Fifteen Edit Problems on a Nanobody Against a DUF2267 Domain-Containing Protein

The target is a DUF2267 domain-containing protein from Cyanobacteriota.

Target sequence: MAGVTINDSQKDFLEQIMQKANFPDIYDARDTTVVVFRTMRDMMTTEASDRIEAAFSNDGIAKLWRDDNVIVRLLSRLRPPLKIESEVFMRRIAQEASVPKDVTPQGVVIAVFSTVRDELPSDIVKEISGYLPEGIKILWEQL

Starting nanobody, numbered sequentially along the chain: EVQLVESGGGVVQPGGSLRLSCVASRIILRSSLMAWYRQTPGNQRDWLATILTEGGKLYADSVKGRFTVSRDNAKNTVYLQMNSLRPEDTALYYCRDLIEDYWGQGTLVTVSS

Computed backbone of the complex, before any changes:
Amino acid sequence: MAGVTINDSQKDFLEQIMQKANFPDIYDARDTTVVVFRTMRDMMTTEASDRIEAAFSNDGIAKLWRDDNVIVRLLSRLRPPLKIESEVFMRRIAQEASVPKDVTPQGVVIAVFSTVRDELPSDIVKEISGYLPEGIKILWEQL
Amino acid sequence: EVQLVESGGGVVQPGGSLRLSCVASRIILRSSLMAWYRQTPGNQRDWLATILTEGGKLYADSVKGRFTVSRDNAKNTVYLQMNSLRPEDTALYYCRDLIEDYWGQGTLVTVSS
Repeated sequence: MAGVTINDSQKDFLEQIMQKANFPDIYDARDTTVVVFRTMRDMMTTEASDRIEAAFSNDGIAKLWRDDNVIVRLLSRLRPPLKIESEVFMRRIAQEASVPKDVTPQGVVIAVFSTVRDELPSDIVKEISGYLPEGIKILWEQL
Repeated sequence: EVQLVESGGGVVQPGGSLRLSCVASRIILRSSLMAWYRQTPGNQRDWLATILTEGGKLYADSVKGRFTVSRDNAKNTVYLQMNSLRPEDTALYYCRDLIEDYWGQGTLVTVSS
């Protein structure tokens, strides 16, 4: 899962997530953050995802949000947004991330949400709310 | 099968207090994101409060400062302490597992002068 350099702007963001979720290292935090972002992006149109990417003032975090190569992003445009429930959202994160023994999917989502919200304008935070399943939306809105 | 059972509802005068309980079977509330909702006739269920797995607490603006959510892990129970009750707080109150989407059957709170 390592293979992308972590720059200084990504480092501070990922260190907060690592500490909040109790990850043993920053690469586990990065890889799991990417899974959370991908799960969120799968619930929105490509146009919405691109708008959110552009709203990050921190380019390093915008690159974490984007994650995908051009071919993967192009193929994603061919599918409608997923409509999934909160349990499925959490299960995808639990299955796709290599979450260490002392780290929970709920703790990961709480850590990522509370950290990424600080990096986005309030109108974008409100827009993201509209894509999320109700239980996840409550976390997003109220953290 | 998972069951959530609310209790502690009743009739109370305005300004009074009640404590609701939600006891769970077949799930561990310490590992769950548990929430309280209420519903008046003809309306959607309104979110009130959530207790997070690490103990953090979230509240709707309508109840901040008056309601407190808490958890007793030894009893596998979540509580809603309701203070300074108003007639508009009259509703059926439900607990819910936010993620697994389990609901209780509700407990009625009536606030009347």

Every structure and every effect on binding described here is computed from models, and none has been tested at the bench.

1. Problem: I wonder if you could help me understand the effect of leucine 52 to alanine, in CDR2, on how well the binder recognises the target.
Solution: Recognition is predicted to suffer badly, so the starting nanobody remains the working design. In that design, the binder's Leu52 rests against the target's Ile110, one nonpolar side chain on another. With Ala52 the model no longer places the binder on the target with any confidence, so there are no new contacts to compare. Since this is the only edit, the loss can be laid at position 52. A likely reason is size: alanine is also nonpolar, but is probably too short to fill the space beside Ile110.

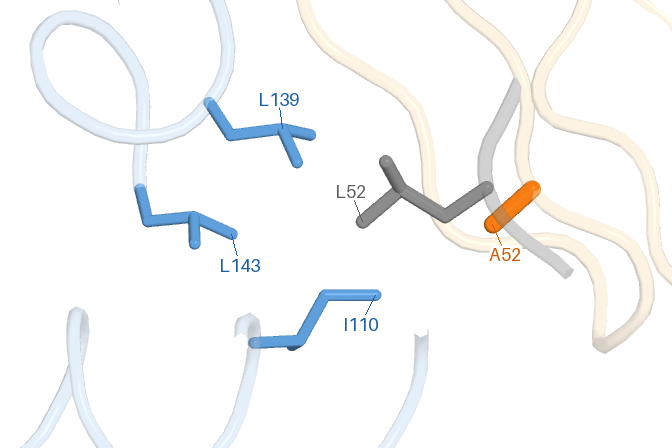
Leucine 52 to alanine, laid onto the earlier design's pose, with the target's Ile110, Leu139 and Leu143; the old side chain is gray, the new one orange and the target's residues blue. The close-ups each come from a single predicted structure, whose polar contacts are dashed; the text goes by what most predictions agree on, which may be fewer bonds.

2. Problem: Any binding penalty from leucine 33 to isoleucine in CDR1 together with lysine 57 to threonine in CDR2?
Solution: None is predicted; the pair is a bonus, and both edits are carried into the working design. The contacts do little to explain it. Ile33 touches the same two target residues that Leu33 did, Gln106 and Leu139, which is reasonable for two nonpolar side chains of equal size. Position 57 has no steady contact with the target before or after. One change appears elsewhere: the binder's Glu100 no longer sits close to the target's Glu87, a pairing of like charges that may have been unfavorable. Which edit deserves the credit is unresolved.

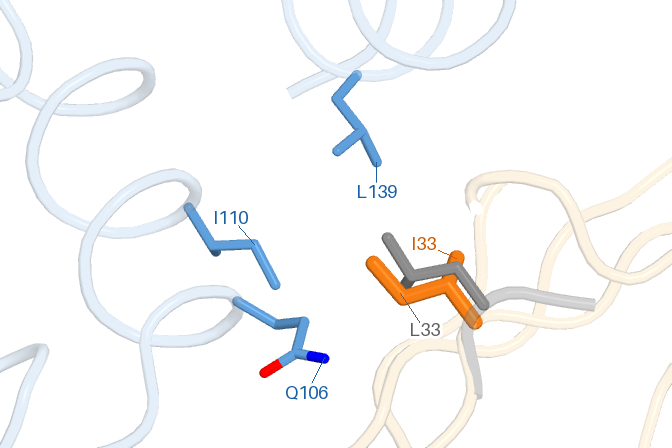
Leucine 33 to isoleucine, with the target's Gln106, Ile110 and Leu139.

3. Problem: Describe the binding consequence of the variant that combines leucine 98 to methionine and isoleucine 99 to threonine, neighbors in CDR3.
Solution: Decline, and a large one by prediction, so neither edit is kept. In the working design, Leu98 nestles against the target's Gly135, Ile138 and Leu139. Ile99 sits against Ser86 and Met90, and its backbone hydrogen-bonds to the backbone of Glu87. For the variant, the model finds no binding arrangement it trusts. Threonine is more polar than isoleucine and may suit the surface near Met90 less well, but the two edits came together and their shares cannot be separated.

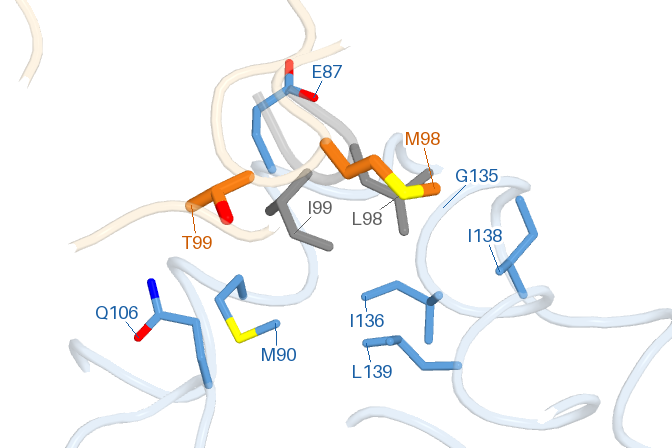
Leucine 98 to methionine and isoleucine 99 to threonine, laid onto the earlier design's pose, with the target's Glu87, Met90, Gln106, Gly135, Ile136, Ile138 and Leu139.

4. Problem: True or false: isoleucine 28 to aspartate in CDR1, with aspartate 101 to serine in CDR3, makes the binder a weaker binder of the target.
Solution: False; it is predicted to become a stronger binder, and both edits join the working design. Position 28 has no steady contact with the target in either version. Position 101 does change: Asp101 makes no steady contact, whereas Ser101 hydrogen-bonds to the target's Glu87. Aspartate and glutamate are both negatively charged, so a neutral, polar serine is probably easier to accommodate there. That makes position 101 the more visible contributor, though the variant does not show what aspartate 28 does by itself.

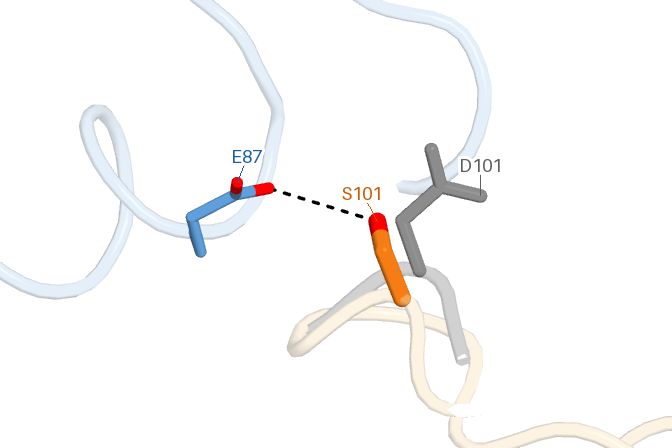
Aspartate 101 to serine, with the target's Glu87.

5. Problem: Is the variant with isoleucine 33 to leucine and leucine 52 to threonine a stronger or weaker binder than the working design?
Solution: Weaker, by a wide predicted margin, and both edits are dropped. The first returns CDR1 to its original leucine; the second alters the CDR2 residue that sits on the target's Ile110. The model loses its confident placement of the binder. Leucine 33 was compatible with a confident interface in the starting nanobody, so suspicion leans toward threonine 52, which is smaller and more polar than leucine. That remains an inference, because the edits were not tried apart.

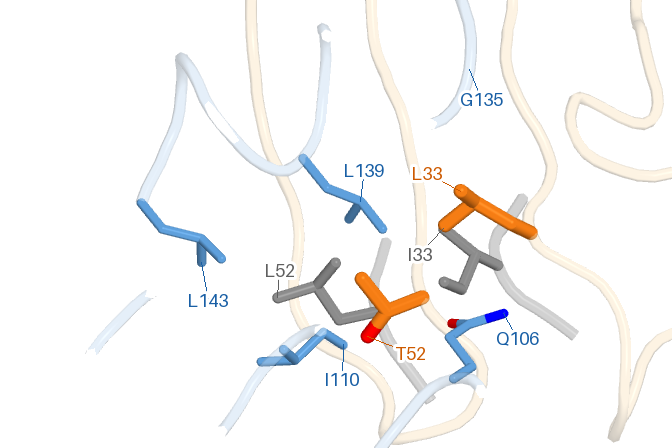
Isoleucine 33 to leucine and leucine 52 to threonine, with the target's Gln106, Ile110, Gly135, Leu139 and Leu143.

6. Problem: I wonder if you could help me understand the effect of isoleucine 33 to glycine, paired with leucine 58 to glutamate, on how well the binder recognises the target.
Solution: Recognition is expected to suffer severely, and the working design stands. Ile33 in CDR1 covers the target's Gln106 and Leu139, while Leu58 in CDR2 covers Gln142 and Leu143. Neither set of contacts can be traced in the variant, whose position on the target is uncertain. Glycine removes the side chain at 33, and glutamate brings a negative charge to a place where leucine met nonpolar Leu143. Either could plausibly do harm; the pair does not say which matters more.

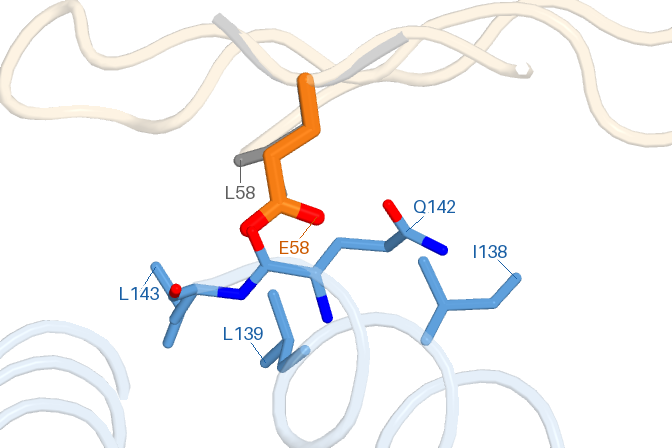
Leucine 58 to glutamate, laid onto the earlier design's pose, with the target's Ile138, Leu139, Gln142 and Leu143.

7. Problem: Any binding penalty from leucine 52 to tyrosine in CDR2 with leucine 98 to glutamate in CDR3?
Solution: Yes, a heavy penalty is predicted, so neither edit goes forward. Leu52 meets the target's Ile110, and Leu98 meets Gly135, Ile138 and Leu139. After the edits, the model cannot settle on a dependable pose. Glutamate's charge is a poor match for Ile138 and Leu139, which offer it only nonpolar side chains, and this may be a large part of the trouble. Tyrosine 52, bulkier than leucine, could also contribute.

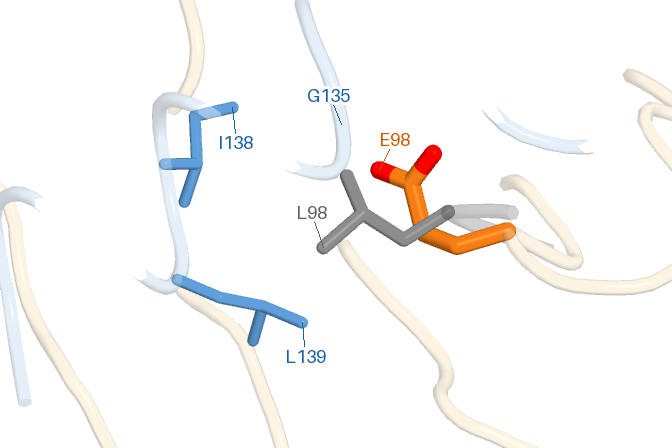
Leucine 98 to glutamate, laid onto the earlier design's pose, with the target's Gly135, Ile138 and Leu139.

8. Problem: Describe the binding consequence of the variant that carries threonine 53 to leucine and leucine 58 to tyrosine, both in CDR2.
Solution: Decline, by prediction, though a less drastic one than a lost interface; the working design is unchanged. Here the binder stays in place and the contacts can be compared. Thr53 only grazes the target's Gln106 and Ile110, while Leu53 presses against both. Tyr58 keeps Gln142 but gives up Leu143. Elsewhere, Leu52 loses Ile110 and Leu98 loses Leu139. The new contact at 53 seems to come at the expense of established nonpolar ones, which may be why the exchange does not pay.

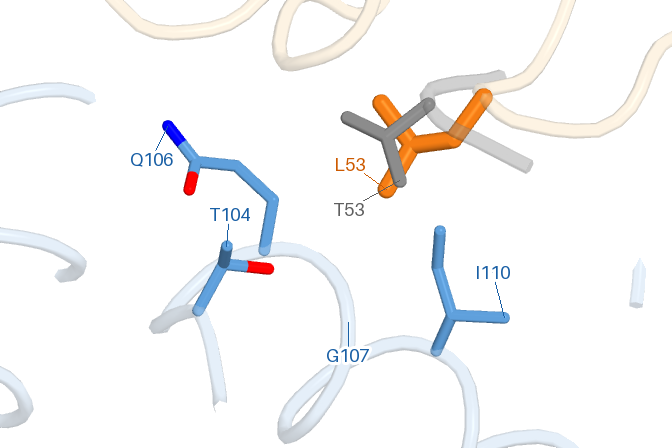
Threonine 53 to leucine, with the target's Thr104, Gln106, Gly107 and Ile110.

9. Problem: True or false: serine 31 to leucine in CDR1, with leucine 98 to phenylalanine in CDR3, makes the binder a weaker binder of the target.
Solution: True; it is predicted to become much weaker, and both edits are set aside. Ser31 hydrogen-bonds to the target's Gln106 through its backbone, not its side chain, and Leu98 fits against Gly135, Ile138 and Leu139. The variant yields no reliable interface. Phenylalanine is nonpolar like leucine but larger and aromatic, so the space beside Gly135 and Ile138 may not admit it. The part played by leucine 31 stays open.

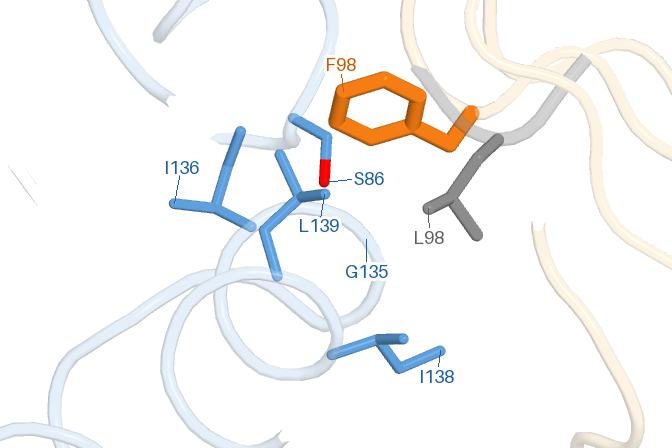
Leucine 98 to phenylalanine, with the target's Ser86, Gly135, Ile136, Ile138 and Leu139.

10. Problem: Is the variant with threonine 50 to lysine and leucine 58 to aspartate, both in CDR2, a stronger or weaker binder than the working design?
Solution: Weaker, and far so in the prediction; the working design keeps Thr50 and Leu58. Thr50 makes only marginal contact with the target's Ile138, whereas Leu58 lies firmly against Gln142 and Leu143. The edited binder has no trustworthy placement. Both edits introduce charge, positive at 50 and negative at 58, near nonpolar target side chains, which is a plausible cause. The result does not divide the blame between them.

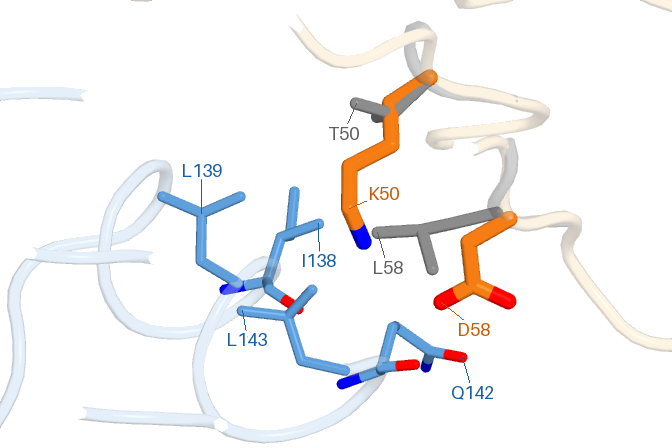
Leucine 58 to aspartate and threonine 50 to lysine, laid onto the earlier design's pose, with the target's Ile138, Leu139, Gln142 and Leu143.

11. Problem: I wonder if you could help me understand the effect of tyrosine 59 to lysine in CDR2, along with leucine 98 to proline in CDR3, on how well the binder recognises the target.
Solution: Recognition is predicted to suffer greatly, and neither edit is adopted. Tyr59 has just a light touch on the target's Gln142, while Leu98 has the fuller contact, with Gly135, Ile138 and Leu139. The model gives no confident account of where the variant sits. Proline is nonpolar but smaller than leucine, and may cover those residues less completely. Lysine 59 cannot be cleared, since it was present too.

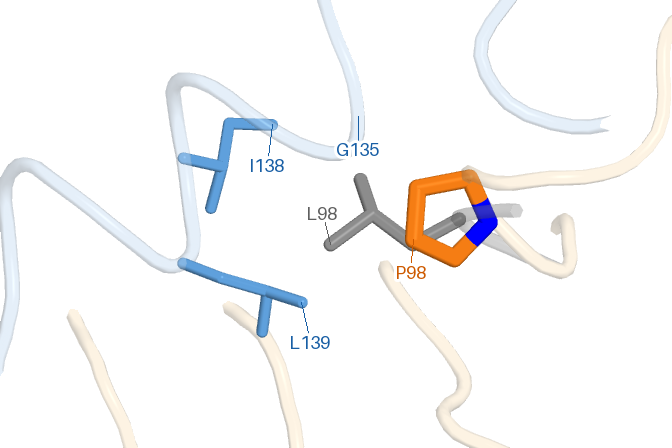
Leucine 98 to proline, with the target's Gly135, Ile138 and Leu139.

12. Problem: Any binding penalty from tyrosine 59 to histidine in CDR2 combined with leucine 98 to methionine in CDR3?
Solution: Yes, a large one is predicted, and the working design holds. As before, Tyr59 merely brushes the target's Gln142, and Leu98 sits on Gly135, Ile138 and Leu139. The interface can no longer be modelled with confidence. Methionine is nonpolar and not very different in size from leucine, so simple chemistry does not account for so large a loss. This is the second failure for methionine 98, each time with a different partner, which raises suspicion without proving the case.

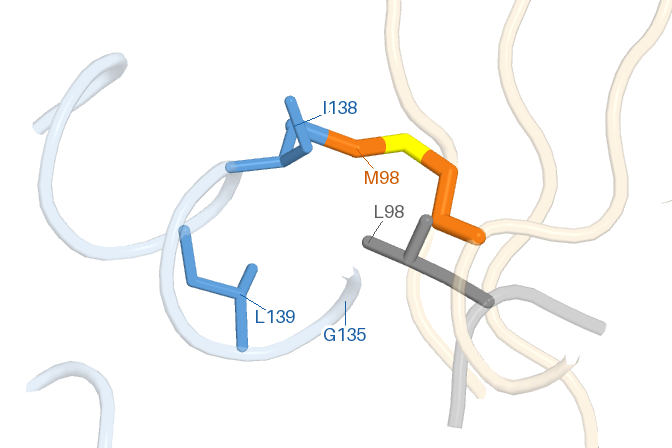
Leucine 98 to methionine, with the target's Gly135, Ile138 and Leu139.

13. Problem: Describe the binding consequence of the glutamate 100 to lysine variant, a single edit in CDR3.
Solution: Improvement, by prediction, and lysine 100 enters the working design. Glu100 hardly meets the target's Glu87, but Lys100 lies against it. The likely reason is charge: glutamate faces a residue of its own negative sign, while positively charged lysine faces an opposite one. As nothing else was altered, the predicted gain belongs to this edit.

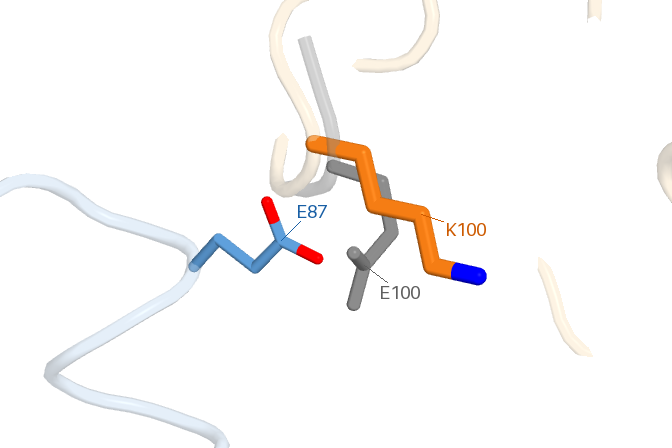
Glutamate 100 to lysine, with the target's Glu87.

14. Problem: True or false: leucine 98 to threonine with isoleucine 99 to arginine, both in CDR3, makes the binder a weaker binder of the target.
Solution: True; it is predicted to become far weaker, so both edits are rejected. Leu98 contacts the target's Gly135, Ile138 and Leu139; Ile99 contacts Met90 and shares a backbone-to-backbone hydrogen bond with Glu87. The variant has no confidently modelled interface. Two nonpolar side chains give way to a polar one and a charged one, a probable mismatch with Ile138, Leu139 and Met90. How much each edit costs is unknown.

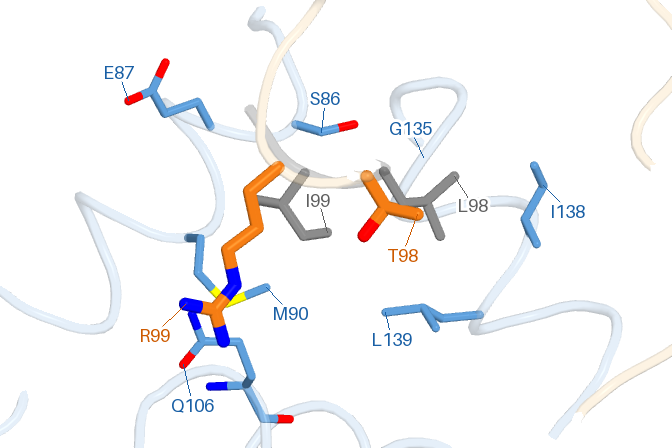
Leucine 98 to threonine and isoleucine 99 to arginine, laid onto the earlier design's pose, with the target's Ser86, Glu87, Met90, Gln106, Gly135, Ile138 and Leu139.

15. Problem: Is the variant with leucine 52 to valine in CDR2 and isoleucine 99 to valine in CDR3 a stronger or weaker binder than the working design?
Solution: Weaker, again by a large predicted margin, and neither valine is kept. This time the local contacts survive: Val52 reaches the target's Gln106 and Ile110, and Val99 keeps the backbone hydrogen bond to Glu87 and touches Glu87 and Met90. Lys100 even gains a salt bridge with Glu87. The losses lie elsewhere: Tyr37 no longer hydrogen-bonds to Glu134, Trp47 leaves Ile138, and Leu98 leaves Gly135. Valine is slightly smaller than leucine or isoleucine, and the binder may shift to compensate, but the pair cannot show which edit is responsible.

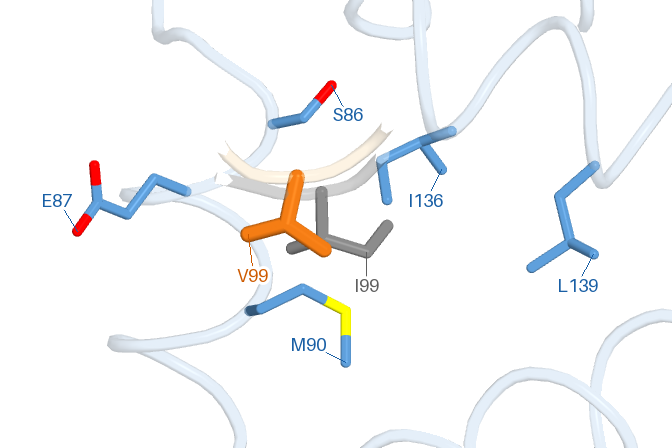
Isoleucine 99 to valine, with the target's Ser86, Glu87, Met90, Ile136 and Leu139.

The best design overall is the one reached at problem 13. It carries isoleucine 33, threonine 57, aspartate 28, serine 101 and lysine 100, and is predicted to bind far better than the starting nanobody.

Final sequence: EVQLVESGGGVVQPGGSLRLSCVASRIDLRSSIMAWYRQTPGNQRDWLATILTEGGTLYADSVKGRFTVSRDNAKNTVYLQMNSLRPEDTALYYCRDLIKSYWGQGTLVTVSS

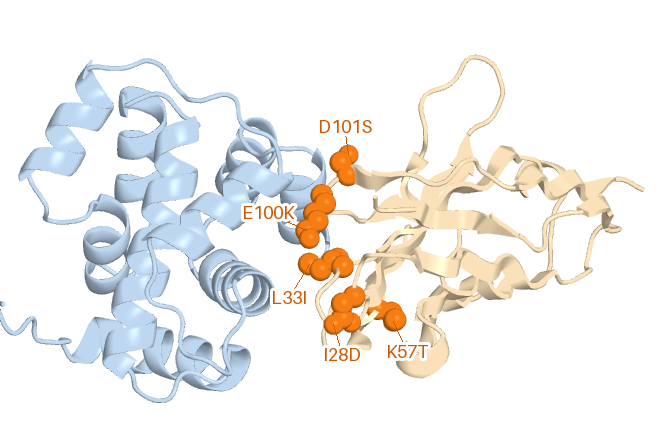
The whole final complex, with the target pale blue, the binder pale orange, and the side chains that differ from the start shown as orange spheres.

What does this target want from a binder? The predictions favor a nonpolar core with well-chosen polar contacts around it. At position 52, leucine against the target's Ile110 is the clearest need: alanine fails alone, and threonine, tyrosine and valine fail in pairs. Leucine is also favored at 98, beside Gly135, Ile138 and Leu139, and at 58, beside Gln142 and Leu143, although every replacement at these two positions came with a second edit. Isoleucine suits 99, with the same caution, and isoleucine or leucine can serve at 33.

Near the target's Glu87, the predictions favor lysine at 100, the best-isolated gain, and probably serine at 101; negative charge there is best avoided. Tyr37 and Arg96, which contact Glu134, and Trp47, on Ile138 and Gln142, were never edited, so keeping them is prudent rather than proven. Charge or lost bulk within the nonpolar core is the main thing to avoid, and an added contact, as at 53, is little use if it disturbs those already made.